# An antibody interface on SAM hydroxide adenosyltransferase

A methionine in a surface loop of the bacterial enzyme SAM hydroxide adenosyltransferase lay at the centre of the site studied here. It offered an antibody Fv a hydrophobic foothold among acidic side chains, with two aromatic rings nearby. All structures and effects described below were computed, and none was confirmed by experiment.

Target sequence: VVELTYQKAKATKGEVKGNIPILDIQYGNVWSNISDELLNQAGIKLNDTLCVTISEGSQQKYAGKMPYVASFGDVPEGQPMVYLNSLLNVSVALNMDNFAQKHQVASGADWNIDVKKCTK

Starting design: VH: QVQLQQSAAELARPGASVKMSCKASGYTDTDTPMHWIKQRPGQGLEWIGYISPSTGFTEYNQKFRDKTTLTADKSSSTAYMQLSSLTSEDSAVYYCARVDTEEGGKMYWGQGTLVTVSA VL: QAVVTQESALTTSPGETVTLTCRSSTGAVTTSHYTNWVQEKPDHLFTGLIGGKLNRVPGVPARFSGSLIGDKAALTITGAQTEDEAIYFCALQFDRIRVFGGGTKLTVL

Co-folded model of the target and the binder:
Amino acid sequence: VVELTYQKAKATKGEVKGNIPILDIQYGNVWSNISDELLNQAGIKLNDTLCVTISEGSQQKYAGKMPYVASFGDVPEGQPMVYLNSLLNVSVALNMDNFAQKHQVASGADWNIDVKKCTK
Amino acid sequence: QVQLQQSAAELARPGASVKMSCKASGYTDTDTPMHWIKQRPGQGLEWIGYISPSTGFTEYNQKFRDKTTLTADKSSSTAYMQLSSLTSEDSAVYYCARVDTEEGGKMYWGQGTLVTVSA
Amino acid sequence: QAVVTQESALTTSPGETVTLTCRSSTGAVTTSHYTNWVQEKPDHLFTGLIGGKLNRVPGVPARFSGSLIGDKAALTITGAQTEDEAIYFCALQFDRIRVFGGGTKLTVL
Repeated sequence: VVELTYQKAKATKGEVKGNIPILDIQYGNVWSNISDELLNQAGIKLNDTLCVTISEGSQQKYAGKMPYVASFGDVPEGQPMVYLNSLLNVSVALNMDNFAQKHQVASGADWNIDVKKCTK
Repeated sequence: QVQLQQSAAELARPGASVKMSCKASGYTDTDTPMHWIKQRPGQGLEWIGYISPSTGFTEYNQKFRDKTTLTADKSSSTAYMQLSSLTSEDSAVYYCARVDTEEGGKMYWGQGTLVTVSA
Repeated sequence: QAVVTQESALTTSPGETVTLTCRSSTGAVTTSHYTNWVQEKPDHLFTGLIGGKLNRVPGVPARFSGSLIGDKAALTITGAQTEDEAIYFCALQFDRIRVFGGGTKLTVL
């Protein structure tokens, strides 16, 4: 039995960090443990362009820009987004595709996600 | 120039299966989903589902989940739709369609594949 | 599942402005529904007109425009021409699925 110990999600100005405890497996959406309250604390607001990094331990698996949006239809088909899932946690998806499969992202205690306002 | 070229018309018996193809060319973004749409004579359009050419991920209209299987071969830029257990209700023109994000989201359509199911 | 409703038929004359609408059973249509407008001409010729941000896509005449009017998506043809006689469909995105309206037959007399 693997012990699942997750680090506490945290916010600093313009940035939130956390883990990926679960995927929405049917659709390959990445569900983090970062709450919408942490986004507010970081000063990240809807329609910001965000720079997202996902790592397994120290190995980067994904880095890219995407908007923080309310709905999948707010981005073109196949494009990535940050959104809030039904539990109001920071989540990452592709519109009409499978983010986790495309970028080889999994869940677990050693999976990290860093979301910050892009500096340019 | 963007094109979606669909395979030729099919004539099939009830209970059989048909598999049609849709080959894409001229797209700047080759990873966007390929949609499939059904049009029966004198009726509107029914969205069947889509397939991602990059991942093979699919989503279906519930009405068509047990009827259709979508697959894709990215190396040949070709998507496929198989219709199973054909009935007369499956007689229709079937279209593939795809949005090209580099052209402001222009939706391109194939010329359609006519399927005729005759008893 | 959501139902997308369009006028079944409209008649206009050359040079007139006509507006076709697209209504959702789920409520107001917004830019989040990624509305597409497509034109069907004889022999099943489909042409995309309006993209998901209500933009006219390349190659489409300037007389075609997309907008939101009240709770509906709209396609306006300013100065209709005889070649605009066609069937016009809207498609809306709901979550991960698309739904087409029933189509509007536009007659230009």

Residues are numbered sequentially along each chain, without an antibody numbering scheme. In the starting model, both antibody chains enclosed that methionine, the target's Met96. Heavy-chain His35 and light-chain Arg98 engaged the target's Glu77, while heavy-chain Ser52, Ser54 and Thr55 hydrogen-bonded to its Asp97. Each round was compared with the running best, initially this design, and its swaps were carried forward only where stated.

## The polar contacts around the target's Met96

Round 1 combined heavy-chain D31N, S54R and T101S with light-chain S32T, and predicted binding was greatly reduced. Heavy-chain Asp31 had formed a salt bridge with the target's Lys102, while heavy-chain Ser54 and light-chain Ser32 had hydrogen-bonded to its Asp97 and Asp74, respectively. Heavy-chain Thr101 had only grazed the surface. The variant could not be placed reliably, so the disturbance of these polar contacts was a plausible but untraceable cause.

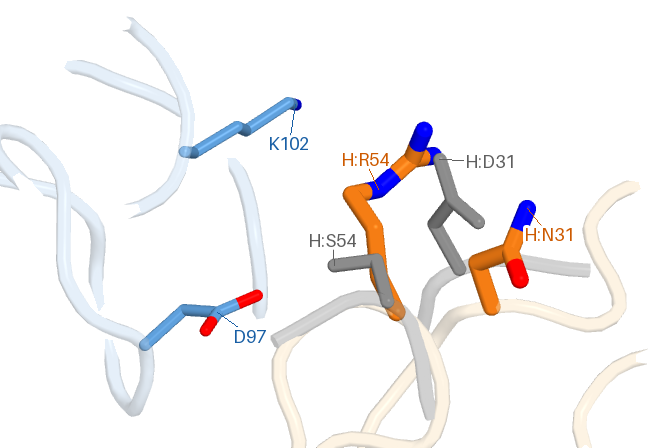
Heavy-chain S54R and D31N beside the target's Asp97 and Lys102, with old side chains in gray, new ones in orange and target residues in blue. These views use one predicted model apiece and draw its polar contacts as dashes; some don't hold up in repeat predictions, and the text doesn't count them.

Heavy-chain H35A and E59K, in round 2, also reduced predicted binding sharply. His35 in CDR-H1 had hydrogen-bonded to the target's Glu77 and rested against Met96, whereas heavy-chain Glu59 had merely brushed the target's Tyr27. No dependable complex emerged. Alanine has neither the reach nor the polar group of histidine, making it the likelier culprit, although the charge reversal could have contributed.

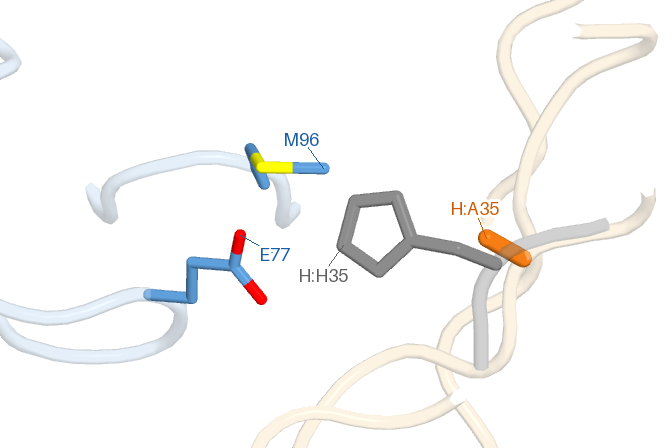
Heavy-chain H35A with the target's Glu77 and Met96.

## CDR-L3 and the target's aromatic patch

In round 3, heavy-chain Y50H, S52E and T101S accompanied light-chain R96I, and predicted binding fell steeply. Heavy-chain Tyr50 had covered the target's Met96, and light-chain Arg96 had lain against its Tyr27 and Phe72. The new arrangement was too uncertain to interpret. Replacing heavy-chain Ser52 with glutamate may have set a negative charge against the target's Asp97, but no swap could be blamed individually.

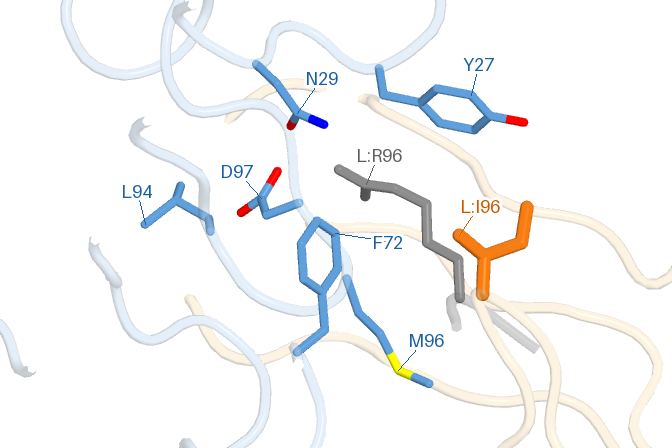
Light-chain R96I, laid onto the earlier design's pose, with the target's Tyr27, Asn29, Phe72, Met96 and Asp97.

Round 4 made light-chain R96M alone, and predicted binding was improved. The arginine's hydrogen bonds to the target's Asn29 and Asp97 backbone disappeared. Methionine, however, kept the packing on Tyr27 and Phe72 and extended it to the target's Asn95 and Met96. Heavy-chain Glu59 also gained a hydrogen bond to Tyr27. A flexible, unbranched, nonpolar side chain apparently suited this patch better than a charge that was costly to bury. This design became the running best.

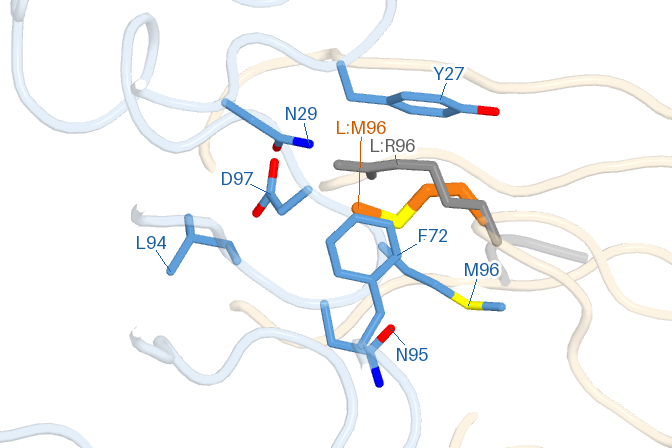
Light-chain R96M among the target's Tyr27, Asn29, Phe72, Asn95, Met96 and Asp97.

## The flanks at the target's Asp74 and Asp97

Predicted binding was reduced in round 5 by light-chain S32N and Y34F, both in CDR-L1. Asparagine exchanged the serine's hydrogen bond to the target's Asp74 for one to Ser71. Phenylalanine stayed against the target's Gly73 but lost the tyrosine's contact with Pro76. The loop may have sat less comfortably on this stretch, though the two effects could not be separated.

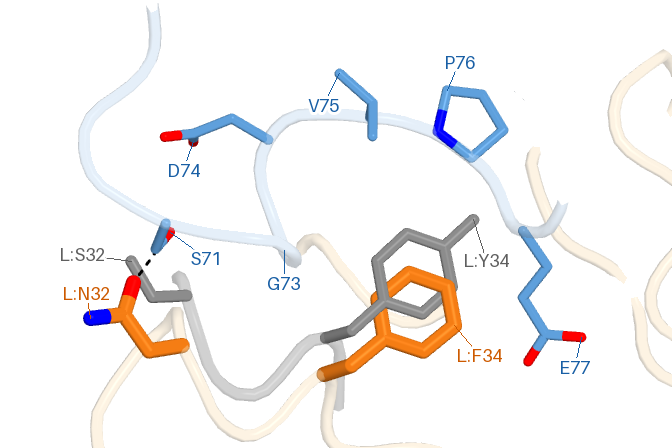
Light-chain Y34F and S32N along the target's Ser71, Gly73, Asp74 and Pro76.

Round 6 paired heavy-chain D31N with S52D and brought a large reduction in predicted binding. Asn31 kept only packing and a backbone hydrogen bond with the target's Lys102, and the new Asp52 took over the salt bridge. Yet Asp52 also placed its carboxylate beside the target's Asp97, where serine had offered a hydrogen bond, and heavy-chain Thr55 lost its own bond to that residue. Repulsion within this polar cluster probably outweighed the replacement salt bridge.

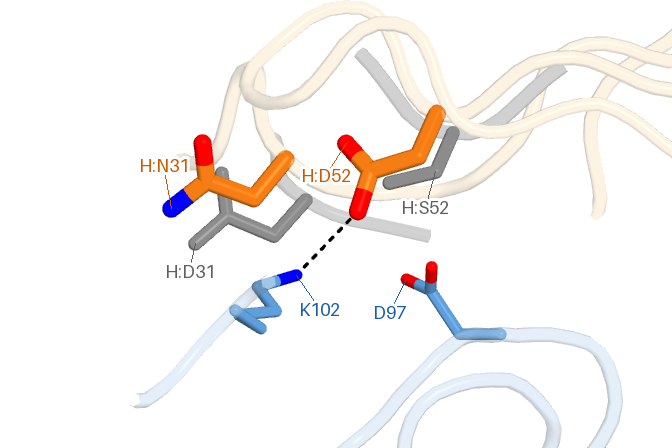
Heavy-chain S52D and D31N with the target's Asp97 and Lys102.

With heavy-chain D31N and light-chain S32Y, round 7 reduced predicted binding. Asn31 no longer held the target's Lys102. The bulky Tyr32 lay on the target's Ala70 and Ser71, leaving light-chain Tyr34 to bond with Asp74 and withdraw from Pro76. Light-chain Gln93 also lost its hydrogen bond to the target's Asn95. Either the missing charge or the rearranged light-chain contacts could have been responsible.

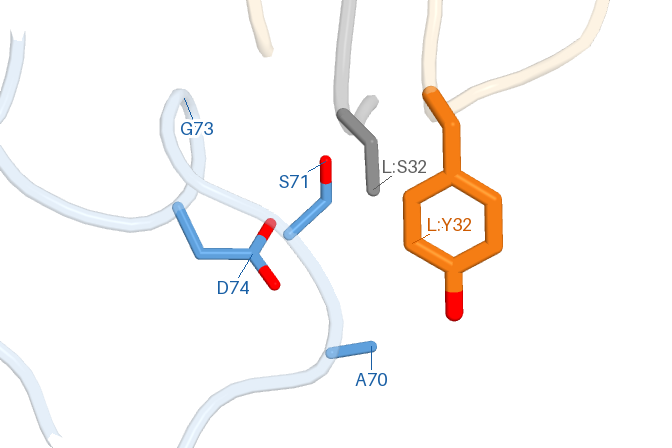
Light-chain S32Y near the target's Ala70, Ser71, Gly73 and Asp74.

The single heavy-chain swap T55G, in round 8, reduced predicted binding. Threonine in CDR-H2 had hydrogen-bonded to the target's Asp97 and packed against Gln101 and Lys102. Glycine preserved only the backbone hydrogen bond to Gln101. Neighbouring heavy-chain serines picked up some packing, but this seemingly could not replace a side chain that supplied both a hydroxyl and a little bulk.

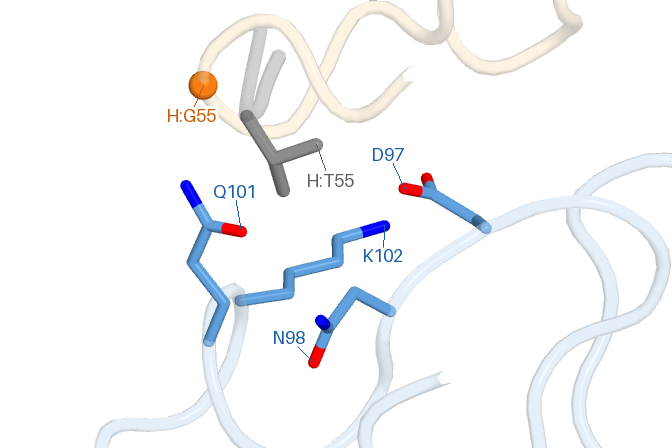
Heavy-chain T55G beside the target's Asp97, Gln101 and Lys102.

## From the target's Phe72 to Glu77

Round 9 introduced light-chain Y34S and D95H, which together improved predicted binding. Ser34 retained contact with the target's Gly73 while giving up Pro76. In CDR-L3, Asp95 had scarcely reached the target's Phe72, but histidine settled against both Phe72 and Tyr27. A ring meeting these aromatic residues offered the readier explanation, although neither swap was tested alone. Both entered the running best.

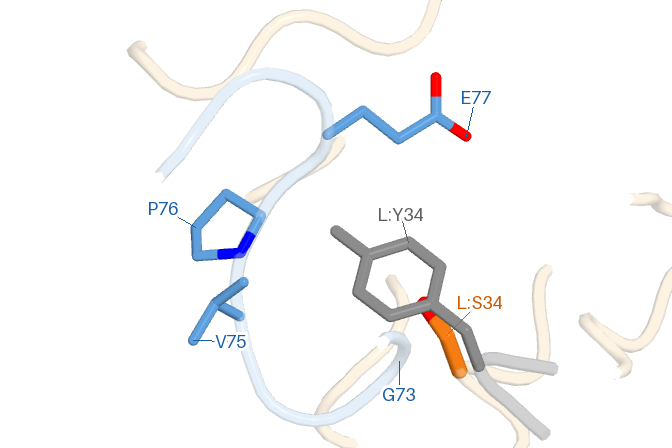
Light-chain Y34S with the target's Gly73, Pro76 and Glu77.

Heavy-chain H35D and Y50F followed in round 10, and predicted binding was strongly reduced. Phe50 still lay against the target's Met96, as tyrosine had. Asp35, by contrast, lost the histidine's hydrogen bond and packing and brought a like charge close to the target's Glu77. The contacts therefore pointed to the acid as the main problem.

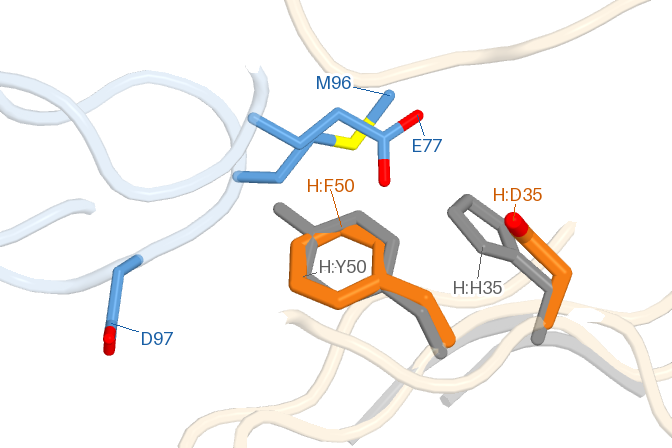
Heavy-chain H35D and Y50F with the target's Glu77, Met96 and Asp97.

Round 11 changed the heavy chain with T32S, P53L, V99S and G105E, and predicted binding improved. Ser32 remained marginal to the interface, Leu53 made no lasting contact, and Ser99 touched the target's Glu77 less than valine had. In CDR-H3, Glu105 reached the target's Pro76, which glycine had not. Its methylene groups may have supplied useful packing against the proline ring, but the contacts explained the gain only partly. The whole set passed into the running best.

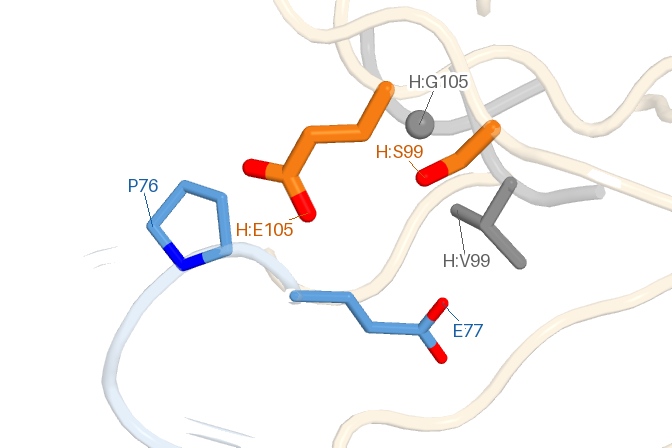
Heavy-chain V99S and G105E beside the target's Pro76 and Glu77.

## The heavy-chain face

In round 12, heavy-chain D31S, F57Y, E59Y and E105L greatly reduced predicted binding. Ser31 traded the salt bridge with the target's Lys102 for a hydrogen bond to Gln79. Tyr57 bonded to the backbone of the target's Gln26 but left Tyr27, and Tyr59 touched Tyr27 without the glutamate's hydrogen bond. Leu105 still met the target's Pro76. The new polar contacts seemed poor substitutes for those lost, though the blame could not be apportioned.

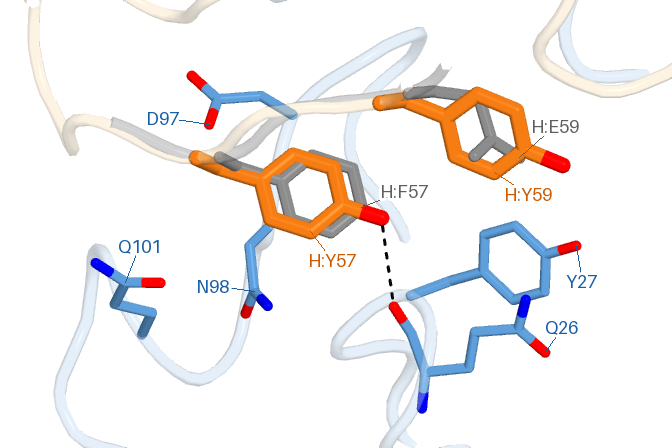
Heavy-chain F57Y and E59Y with the target's Gln26, Tyr27, Asp97 and Asn98.

Round 13 brought together heavy-chain H35V, Y50L, F57A and T101V, with a severe reduction in predicted binding. The three replaced rings had covered the target's Glu77, Met96, Tyr27, Asp97 and Asn98 between them, and Thr101 had by then rested on its Pro76. No trustworthy binding geometry was obtained. Smaller aliphatic side chains presumably left too much of the central interface unfilled.

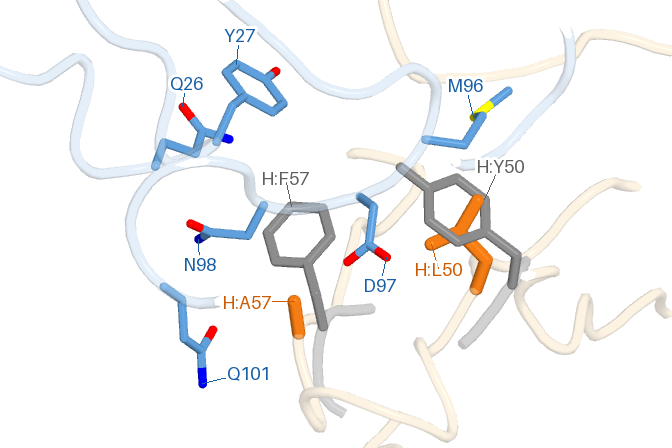
Heavy-chain F57A and Y50L near the target's Tyr27, Met96, Asp97 and Asn98.

Heavy-chain S32F, alone in round 14, reduced predicted binding. Serine had made only glancing contact with the target's Glu77, and phenylalanine found no stable partner. Heavy-chain Ser54 meanwhile lost its hydrogen bond to the target's Asp97, suggesting that bulk in CDR-H1 had disturbed the neighbouring loop.

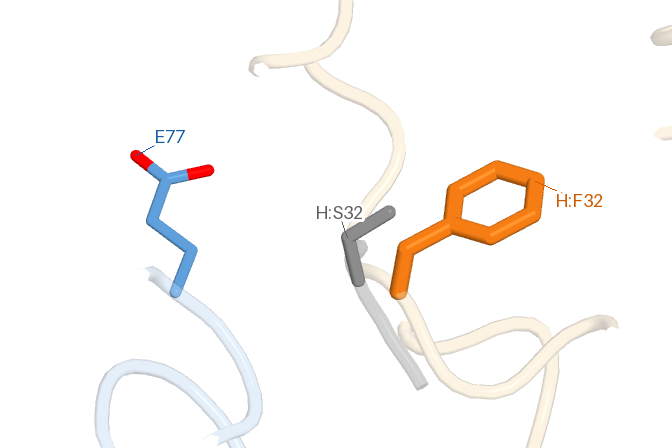
Heavy-chain S32F near the target's Glu77.

## CDR-L1 and the rim of the site

Predicted binding was much reduced when round 15 combined heavy-chain F57L with light-chain S34I. Leu57 kept the target's Tyr27 and Asp97 but no longer reached Asn98, and Ile34 lost the serine's contact with Gly73. Light-chain His95 also came away from the target's Tyr27 and Phe72. New contacts from heavy-chain Thr55 and Ser99 apparently did not offset this loosening over the aromatic patch.

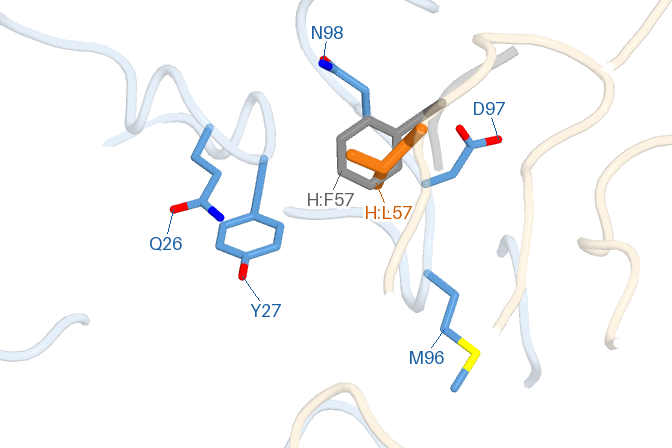
Heavy-chain F57L with the target's Tyr27, Asp97 and Asn98.

Round 16 made light-chain S32G and left predicted binding essentially unchanged. Glycine bonded to the target's Asp74 through the backbone, and light-chain Thr31 added a hydrogen bond to the same residue. The serine hydroxyl thus appeared dispensable when the loop could satisfy Asp74 in other ways. The running best retained serine.

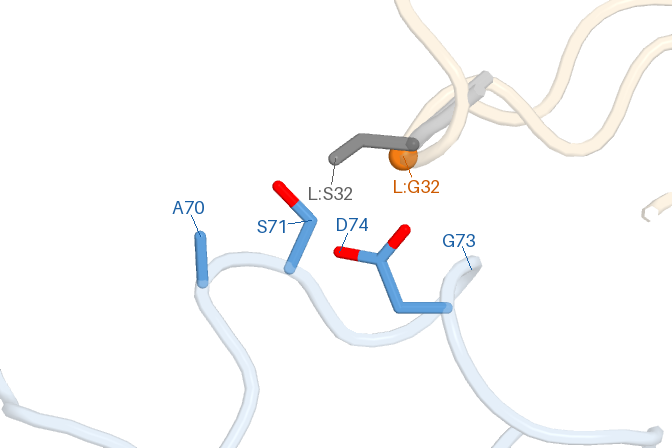
Light-chain S32G beside the target's Ser71, Gly73 and Asp74.

Heavy-chain E105V and light-chain S34I, in round 17, reduced predicted binding. Valine did not reach the target's Pro76 as glutamate had, and isoleucine again failed to hold Gly73. Light-chain Lys53 gained contacts with the target's Asp74, but these seemingly did not make up for the losses. The share of each swap remained unresolved.

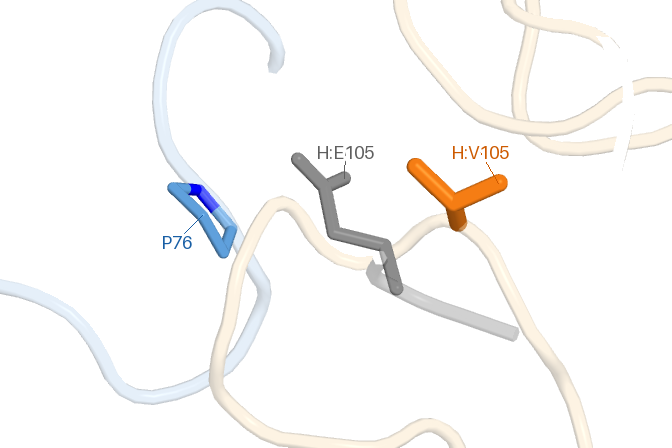
Heavy-chain E105V near the target's Pro76.

## The resulting interface

The best design overall came from round 11. It carried heavy-chain T32S, P53L, V99S and G105E with light-chain Y34S, D95H and R96M. Its predicted binding was far better than that of the start, and its interface was modelled with confidence.

Final design: VH: QVQLQQSAAELARPGASVKMSCKASGYTDTDSPMHWIKQRPGQGLEWIGYISLSTGFTEYNQKFRDKTTLTADKSSSTAYMQLSSLTSEDSAVYYCARSDTEEGEKMYWGQGTLVTVSA VL: QAVVTQESALTTSPGETVTLTCRSSTGAVTTSHSTNWVQEKPDHLFTGLIGGKLNRVPGVPARFSGSLIGDKAALTITGAQTEDEAIYFCALQFHMIRVFGGGTKLTVL

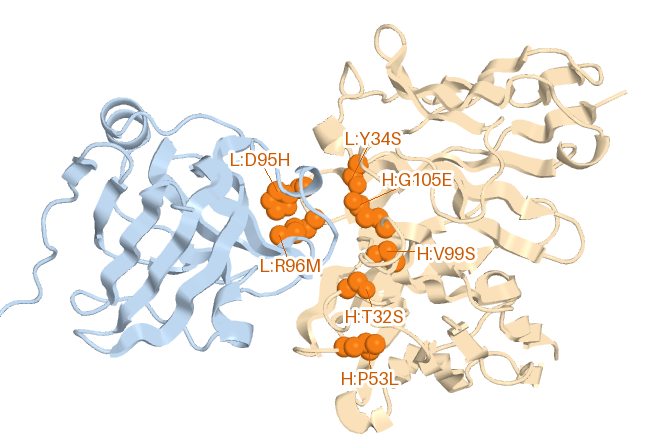
The whole final complex, with the target in pale blue, the binder in pale orange and side chains that differ from the start as orange spheres.

The predictions favored nonpolar and aromatic cover for the target's Tyr27, Phe72 and Met96. Light-chain methionine at position 96 had the clearest support, with light-chain His95 and heavy-chain Tyr50 and Phe57 completing the surface. For the target's acids, they favored hydrogen-bond donors and positive charge: heavy-chain His35 and light-chain Arg98 at Glu77, and the small hydroxyl side chains of heavy-chain Ser52, Ser54 and Thr55 at Asp97. Of these, only Thr55 was tested alone.

At the edges, the predictions favored small residues at position 32 of both chains. More tentatively, they favored heavy-chain Asp31 opposite the target's Lys102, serine at light-chain 34, and a heavy-chain residue at 105 long enough to reach the target's Pro76. The features to avoid, on this computed evidence, were acids at heavy-chain 35 or 52, removal of the heavy-chain rings or the Thr55 side chain, and added bulk at either position 32.